# Fitting a helical binder to an Imm51 family immunity protein

The site on this bacterial Imm51 family immunity protein poses a mixed chemical problem. Acidic side chains lie beside strands that expose methionines, aromatic rings and small polar groups. A binder has to cover the greasy parts without depriving the polar ones of hydrogen-bond partners. All structures and outcomes here are computed predictions, untested by experiment.

Target sequence: CIWGVMKIETYKPFFVNYDDGDEGTLNLYDWDMESRVSVFESLGREGSGYDWDAIARLLASKMGSEKSRSLHFNSEAGMLSVYGPPEILLVLAEKLHNVFCDEQEIASCVSAMGAA

Starting minibinder, 84 residues: PSNLERAARAVRRGNRILASIDDETPLEDMIRAGKFQYFLIKSLIREFRENPDPELRREIVRLLEEAAEKLSELAFLIMKKLYQ

Predicted complex (target, then binder):
Amino acid sequence: CIWGVMKIETYKPFFVNYDDGDEGTLNLYDWDMESRVSVFESLGREGSGYDWDAIARLLASKMGSEKSRSLHFNSEAGMLSVYGPPEILLVLAEKLHNVFCDEQEIASCVSAMGAA
Amino acid sequence: PSNLERAARAVRRGNRILASIDDETPLEDMIRAGKFQYFLIKSLIREFRENPDPELRREIVRLLEEAAEKLSELAFLIMKKLYQ
Repeated sequence: CIWGVMKIETYKPFFVNYDDGDEGTLNLYDWDMESRVSVFESLGREGSGYDWDAIARLLASKMGSEKSRSLHFNSEAGMLSVYGPPEILLVLAEKLHNVFCDEQEIASCVSAMGAA
Repeated sequence: PSNLERAARAVRRGNRILASIDDETPLEDMIRAGKFQYFLIKSLIREFRENPDPELRREIVRLLEEAAEKLSELAFLIMKKLYQ
């Protein structure tokens, strides 16, 4: 398994990679975004890594300012990328997974982003 | 750590992931690992352009050279698996 060199936790299709005692990374890349592009397009958005970055920031903001402040976002059109403590990234990844799997949750997040 | 240091660490982790790829690795995982590293390399280059820290220059070059070697090896493995 290509992931056996370091700790990798998956909330499909989001990945959290980390070493003990170090910051980790949470990623989603364009290959895995494709299945949700049409949902975002129906909501007037592109469905890119920037959209998932905005959703991730929204979800992180609900975790409290201290935890949210520990996260560092470095996303692109082709990749969601978040750095931070692994335990916080894992919580965020699970929340992102739940949004990814439910079109109504995607719509809710997009609506909340516009209302902010 | 700075975002440049974080990006460098991410590429280093990606190189270790690529080093773990072998003939038993599913084709989809090979492709994902390569694409993941490609985006991380782009992020590292972007961060260095915006914040050129000379103390990290040598390590960044080393990481990018290693990444290029690992991606070339990966391309060979992908071709081999497709040929099967």

The binder meets the target mainly through two helices. Each candidate is made from, and compared with, the best design so far, called the parent.

## Helix 1 and its surroundings

The first candidate carries R6K. Binder Arg6 forms a salt bridge with target Glu23, hydrogen-bonds to His72 and rests against His72 and Tyr83. The predicted outcome for engagement of the target is a loss, and no reliable bound arrangement emerges. Lysine keeps the charge, so charge alone seems insufficient here.

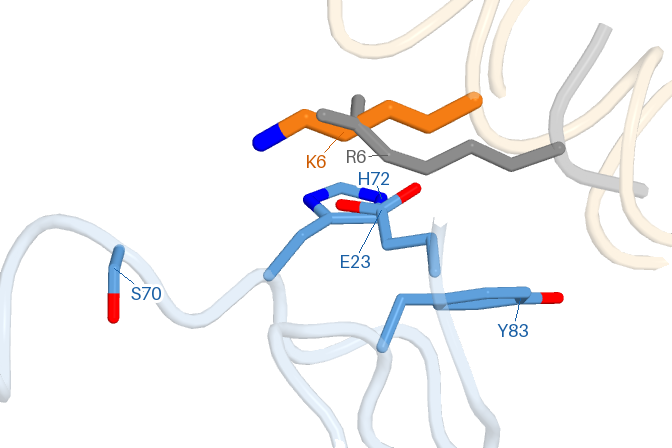
R6K near target Glu23, His72 and Tyr83, with the old side chain gray, the new one orange and target residues blue. Only one of the repeated predictions is pictured each time, with dashes for its possible hydrogen bonds; the text goes by what most predictions agree on, which may be fewer bonds.

R6D with A7S replaces the same arginine and an alanine that grazes target Tyr83. According to the model, the pair decreases binding, leaving the binder's placement uncertain. Aspartate may be repelled by target Glu23.

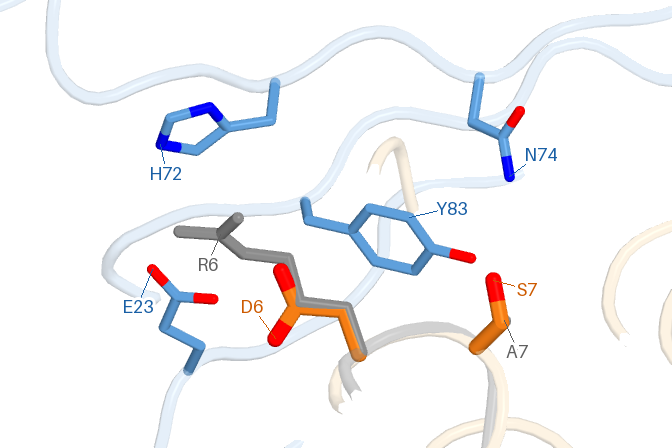
R6D and A7S overlaid on the parent's pose, near target Glu23, His72 and Tyr83.

N3L and R13I alter an asparagine that brushes target His72 and an arginine lying against target Met6. Introducing them lowers predicted affinity. With no dependable complex to inspect, the cause remains open.

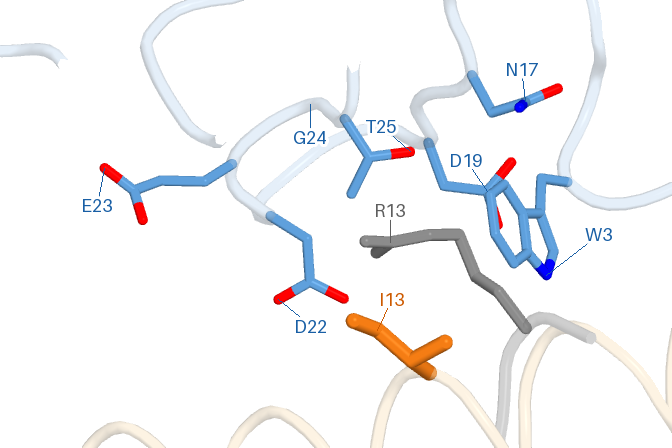
R13I near target Asn17, Asp19 and Glu23.

R16P comes with F36D. Binder Arg16 touches target Met6 and pairs with Asp19, while binder Phe36, on helix 2, leans on target Asn27. The computed result is weaker engagement, with no settled pose. Proline could disturb helix 1, and aspartate is costly to bury.

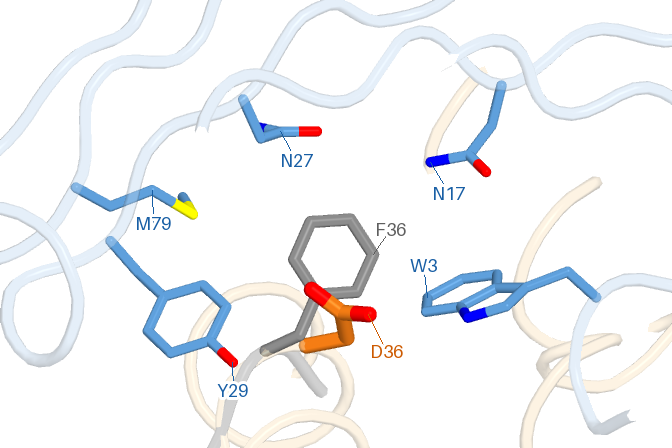
F36D overlaid on the parent's pose, near target Asn27, Tyr29 and Met79.

R6K with R16D replaces the arginines paired with target Glu23 and Asp19. Modelled binding decreases, and the position of the binder is unclear. R6K is unfavorable alone, so the charge reversal's share is unknown.

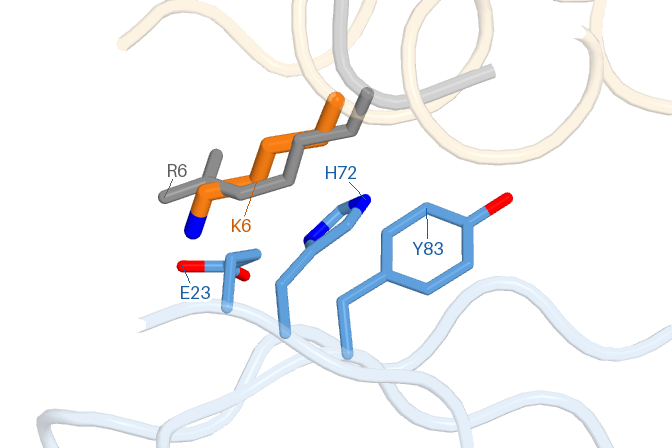
R6K beside target Glu23, His72 and Tyr83.

P1V and N3D alter the binder's tip, where Pro1 skims target Glu23 and Asn3 skims target His72. Predicted affinity is about unchanged, and the parent stays. Binder Val1 finds no steady partner, Asp3 keeps the faint contact, and Ile21 and Thr25 leave target Ile2. The lost contacts apparently matter little.

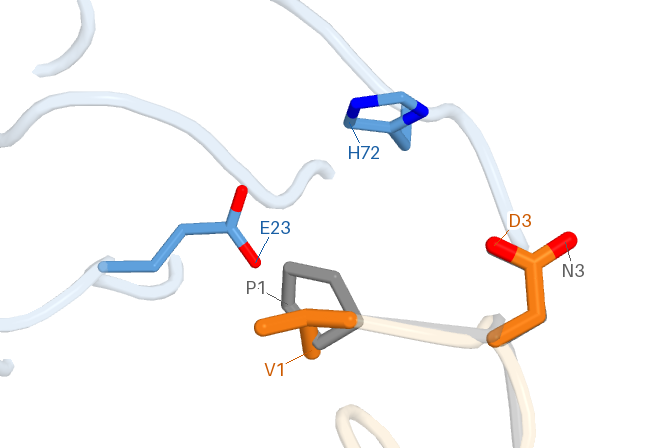
P1V and N3D near target Glu23 and His72.

R13K with R32G replaces one arginine resting on target Met6 and another, on helix 2, paired with target Asp32. The expected outcome is a loss of engagement, with no trustworthy pose. Glycine cannot form that salt bridge and may loosen the helix, though the lysine could also contribute.

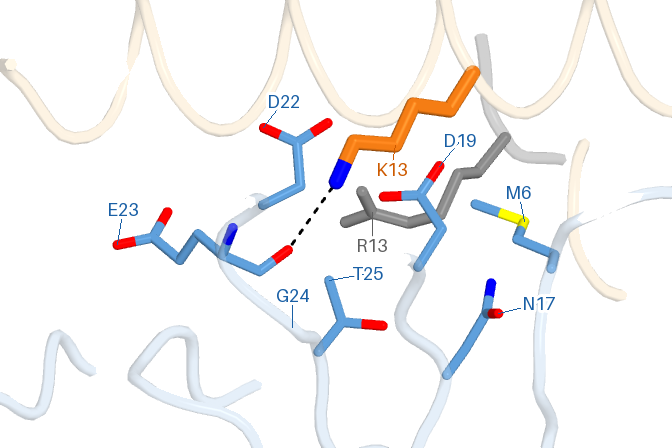
R13K near target Met6, Asp19 and Glu23.

R13E and R16D reverse two charges over target Met6, one of them paired with Asp19. The model predicts decreased binding and cannot place the binder securely. Repulsion from the target's acids is a plausible cause.

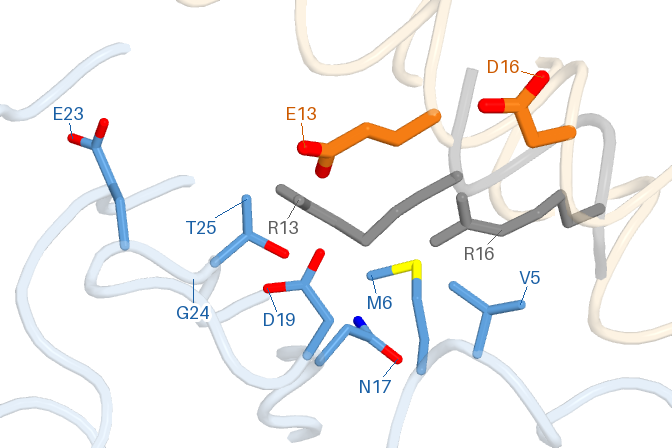
R13E and R16D near target Met6, Asp19 and Glu23.

## Helix 2 beside target Met79 and Asn74

L40H replaces a leucine that sits against target Met79. Introducing it greatly increases predicted affinity, and this candidate becomes the parent. Binder His40 keeps that packing and hydrogen-bonds to target Asn27 and Tyr29. The ring probably suits this spot because it covers methionine while satisfying polar neighbors, which leucine cannot do. Elsewhere, binder Asn3 reaches target Tyr83 and binder Phe36 reaches target Asn17.

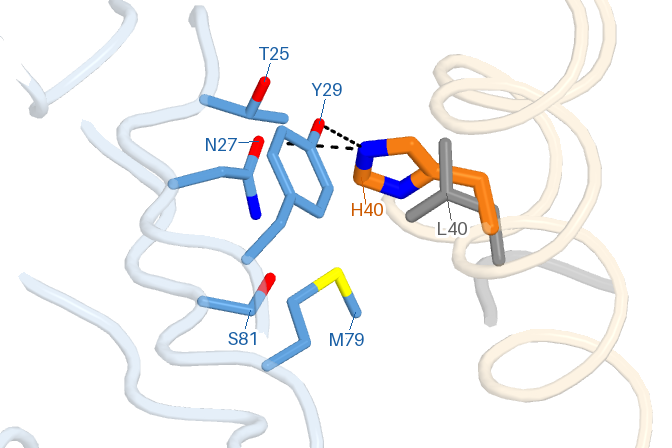
L40H among target Asn27, Tyr29 and Met79.

E47A removes a glutamate that touches and hydrogen-bonds to target Asn74. The predicted effect on engagement is a loss. Alanine makes no lasting contact, and distant binder residues Asn3 and Ser20 also lose contacts. The glutamate may help hold this end of helix 2 against the target loop.

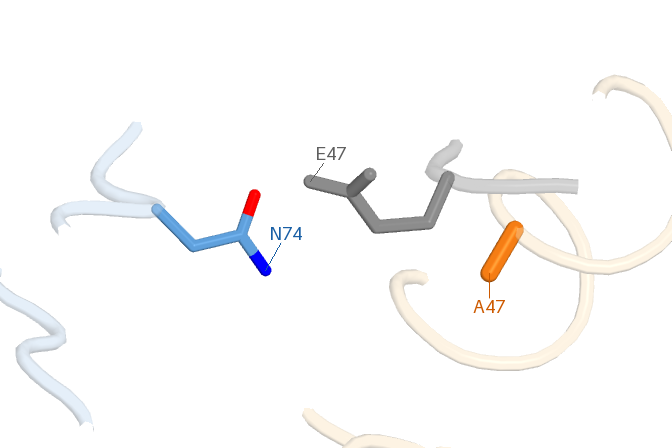
E47A beside target Asn74.

## The surface around target Met6

R13H replaces an arginine that now lies against target Met6 and Asp19 and hydrogen-bonds to Asn17. According to the model, binding falls sharply. Histidine retains only the Met6 contact, and binder His40 loses its bond to target Asn27. Shorter and mostly neutral, histidine probably cannot span the greasy and polar partners.

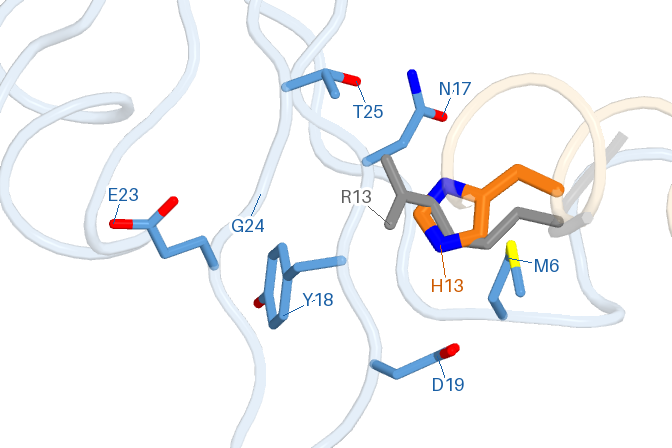
R13H near target Met6, Asn17 and Asp19.

G14L with F36I alters a glycine with no stable target partner and a ring touching target Met6, Phe15 and Asn17. Predicted affinity drops greatly, and no credible pose remains. Leucine may crowd the space glycine leaves, but this candidate cannot separate the changes.

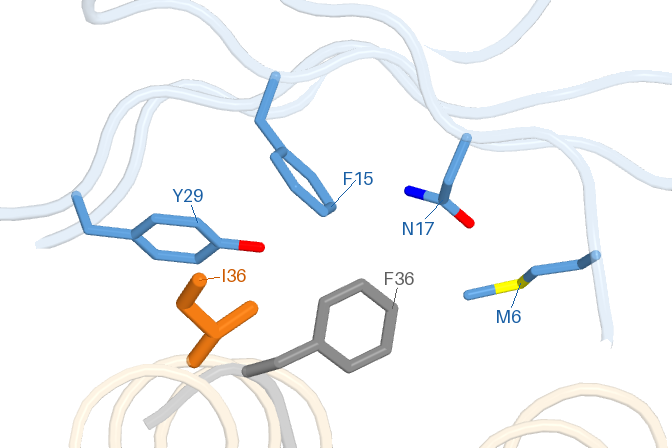
F36I overlaid on the parent's pose, near target Met6, Phe15 and Asn17.

I17Q comes with K42R. Binder Ile17 contacts target Ile2, Trp3 and Met6, and binder Lys42 pairs with target Glu76. The computed outcome is poorer engagement. Arginine preserves the salt bridge and glutamine lies on target Met6 and Ile8, but binder Arg13 loses target Met6 and Asn17. A polar amide may fit this greasy patch poorly, although neither change is tested alone.

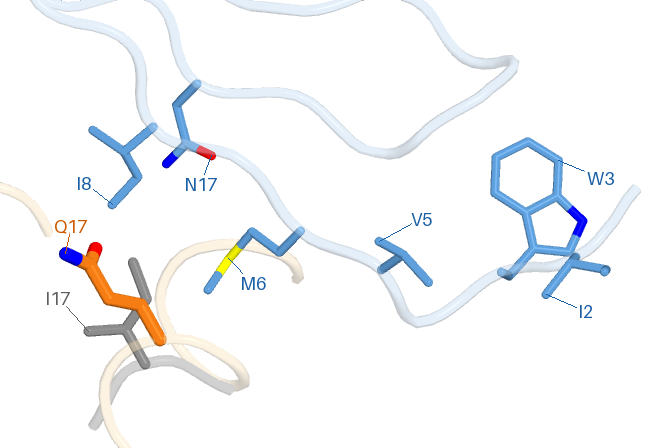
I17Q among target Ile2, Trp3, Met6 and Ile8.

I17L with F36I replaces that same isoleucine and the ring on target Met6, Phe15 and Asn17. Modelled binding increases, and both changes pass into the new parent. Binder Leu17 only grazes target Met6 and Ile8, while binder Ile36 settles against target Tyr29 and Trp31. Several hydrogen bonds disappear, including that from binder His40 to target Asn27, so the contacts do not readily explain the gain.

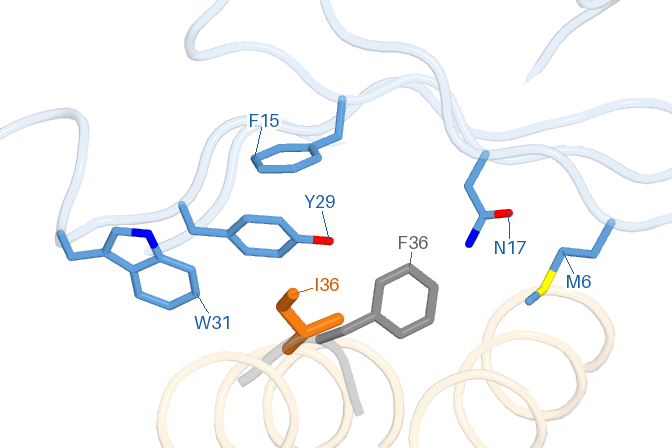
F36I near target Phe15, Tyr29 and Trp31.

I36F restores the ring in place of the isoleucine on target Tyr29 and Trp31. Predicted affinity stays about the same, so the parent keeps Ile36. Phenylalanine contacts target Trp3, Met6 and Tyr29. Either hydrophobic side chain seems adequate, which suggests that I17L supplies much of the preceding gain.

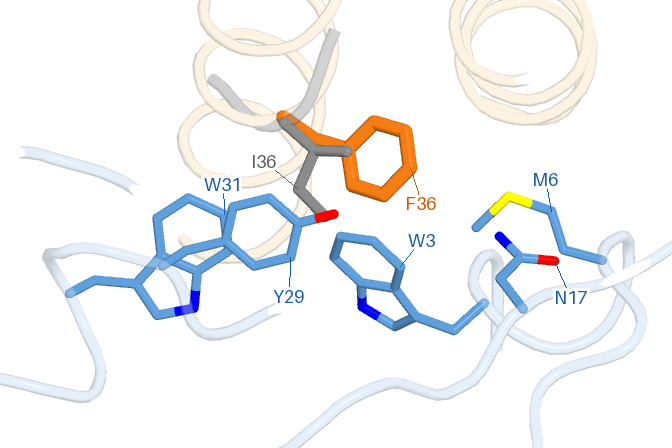
I36F near target Trp3, Met6, Tyr29 and Trp31.

## The acidic loops and neighboring aromatic rings

R16I comes with E47R. Binder Arg16 meets target Met6 and Asp19, and binder Glu47 bonds to target Asn74. The predicted outcome is a loss of engagement. Isoleucine keeps only Met6, while the new arginine bonds to target Asn74 and pairs with Glu76. Losing the salt bridge from position 16 may outweigh these gains, even though binder Arg13 now pairs with target Asp19.

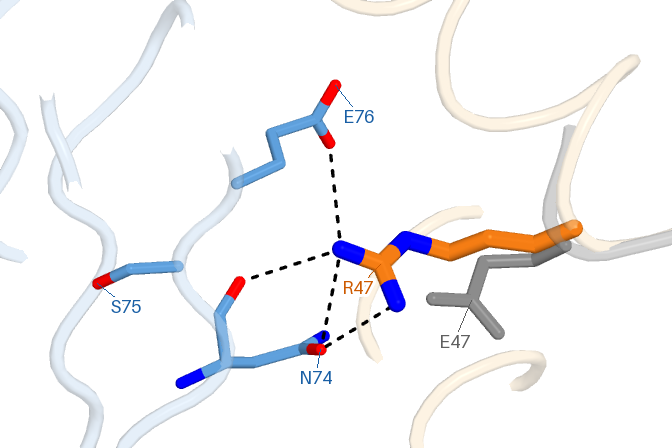
E47R near target Asn74 and Glu76, with the parent overlaid on the new pose.

R6N with L17F replaces the arginine on target Glu23, His72 and Tyr83 and the leucine skimming target Met6 and Ile8. The model leaves binding essentially unaffected, and the parent is retained. Asparagine hydrogen-bonds to Glu23 and touches Tyr83, while phenylalanine rests on Met6 and Ile8. Asparagine may preserve enough of arginine's role, or the two changes may offset each other.

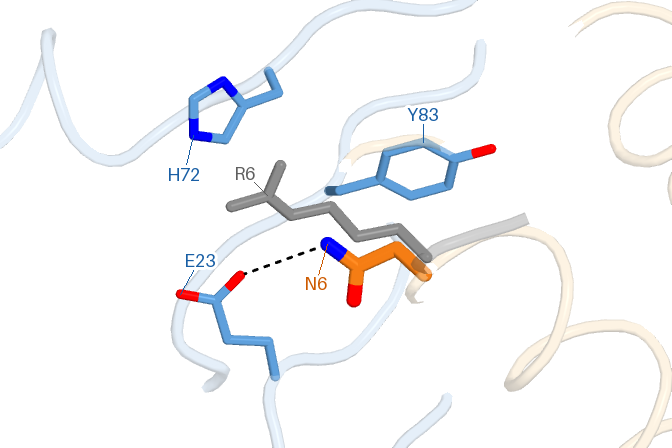
R6N beside target Glu23, His72 and Tyr83.

R13E and R16D return in this parent, where binder Arg13 touches target Met6, Asn17 and Tyr18, and binder Arg16 meets target Met6 and Asp19. Introducing them greatly reduces predicted affinity. The glutamate scarcely reaches Asn17, and the aspartate has no steady partner. Repulsion near target Asp19 again seems likely.

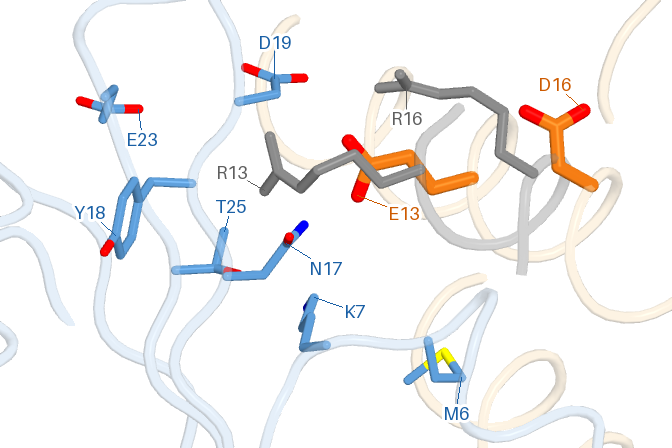
R13E and R16D near target Met6, Asn17, Tyr18 and Asp19.

A10E comes with F39A. Binder Ala10 brushes target Thr25, and binder Phe39 covers target Tyr29, Asp30, Gly78 and Met79. The predicted outcome is improved engagement, and both changes are kept. Glutamate hydrogen-bonds to Thr25, alanine fits against target Tyr29 and Trp31, and binder Arg9 gains a salt bridge with target Glu23. The added polar contacts, an easier fit for helix 2, or both could be responsible.

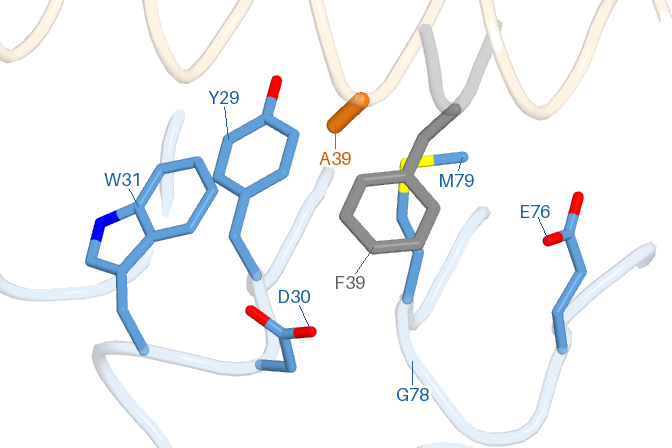
F39A near target Tyr29, Trp31 and Met79.

## The interface as a whole

The best design carries A10E, I17L, F36I, F39A and L40H, and is predicted to bind far better than the starting design.

Its sequence: PSNLERAAREVRRGNRLLASIDDETPLEDMIRAGKIQYAHIKSLIREFRENPDPELRREIVRLLEEAAEKLSELAFLIMKKLYQ

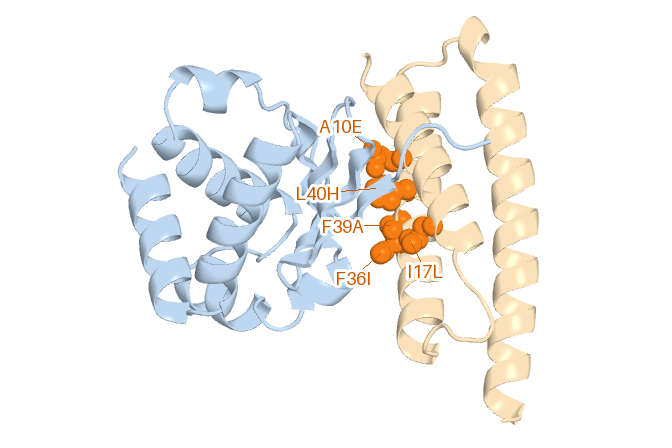
The final complex, with the target pale blue, the binder pale orange and side chains that differ from the start as orange spheres.

On helix 1, the predictions favor long, positive side chains facing the target's acids. In the best design, binder Arg6 and Arg9 pair with target Glu23. Binder Arg13 and Arg16 cover target Met6 and pair with Asp19, and Arg13 also reaches target Asp22. Binder position 17 appears to suit a hydrophobic residue such as leucine.

On helix 2, the clearest single gain is binder His40, which combines packing against target Met79 with a hydrogen bond to Tyr29. Binder position 36 accepts isoleucine or phenylalanine, Arg46 pairs with target Glu76, and Glu47 supplies a hydrogen bond to target Asn74. A small binder Ala39 is favored together with Glu10, though neither is tested alone.

The predictions argue against paired acids at binder positions 13 and 16, histidine at 13, lysine at 6 and alanine at 47. More tentatively, since each comes with another change, they also discourage bulk at 14, isoleucine or proline at 16 and a polar side chain at 17.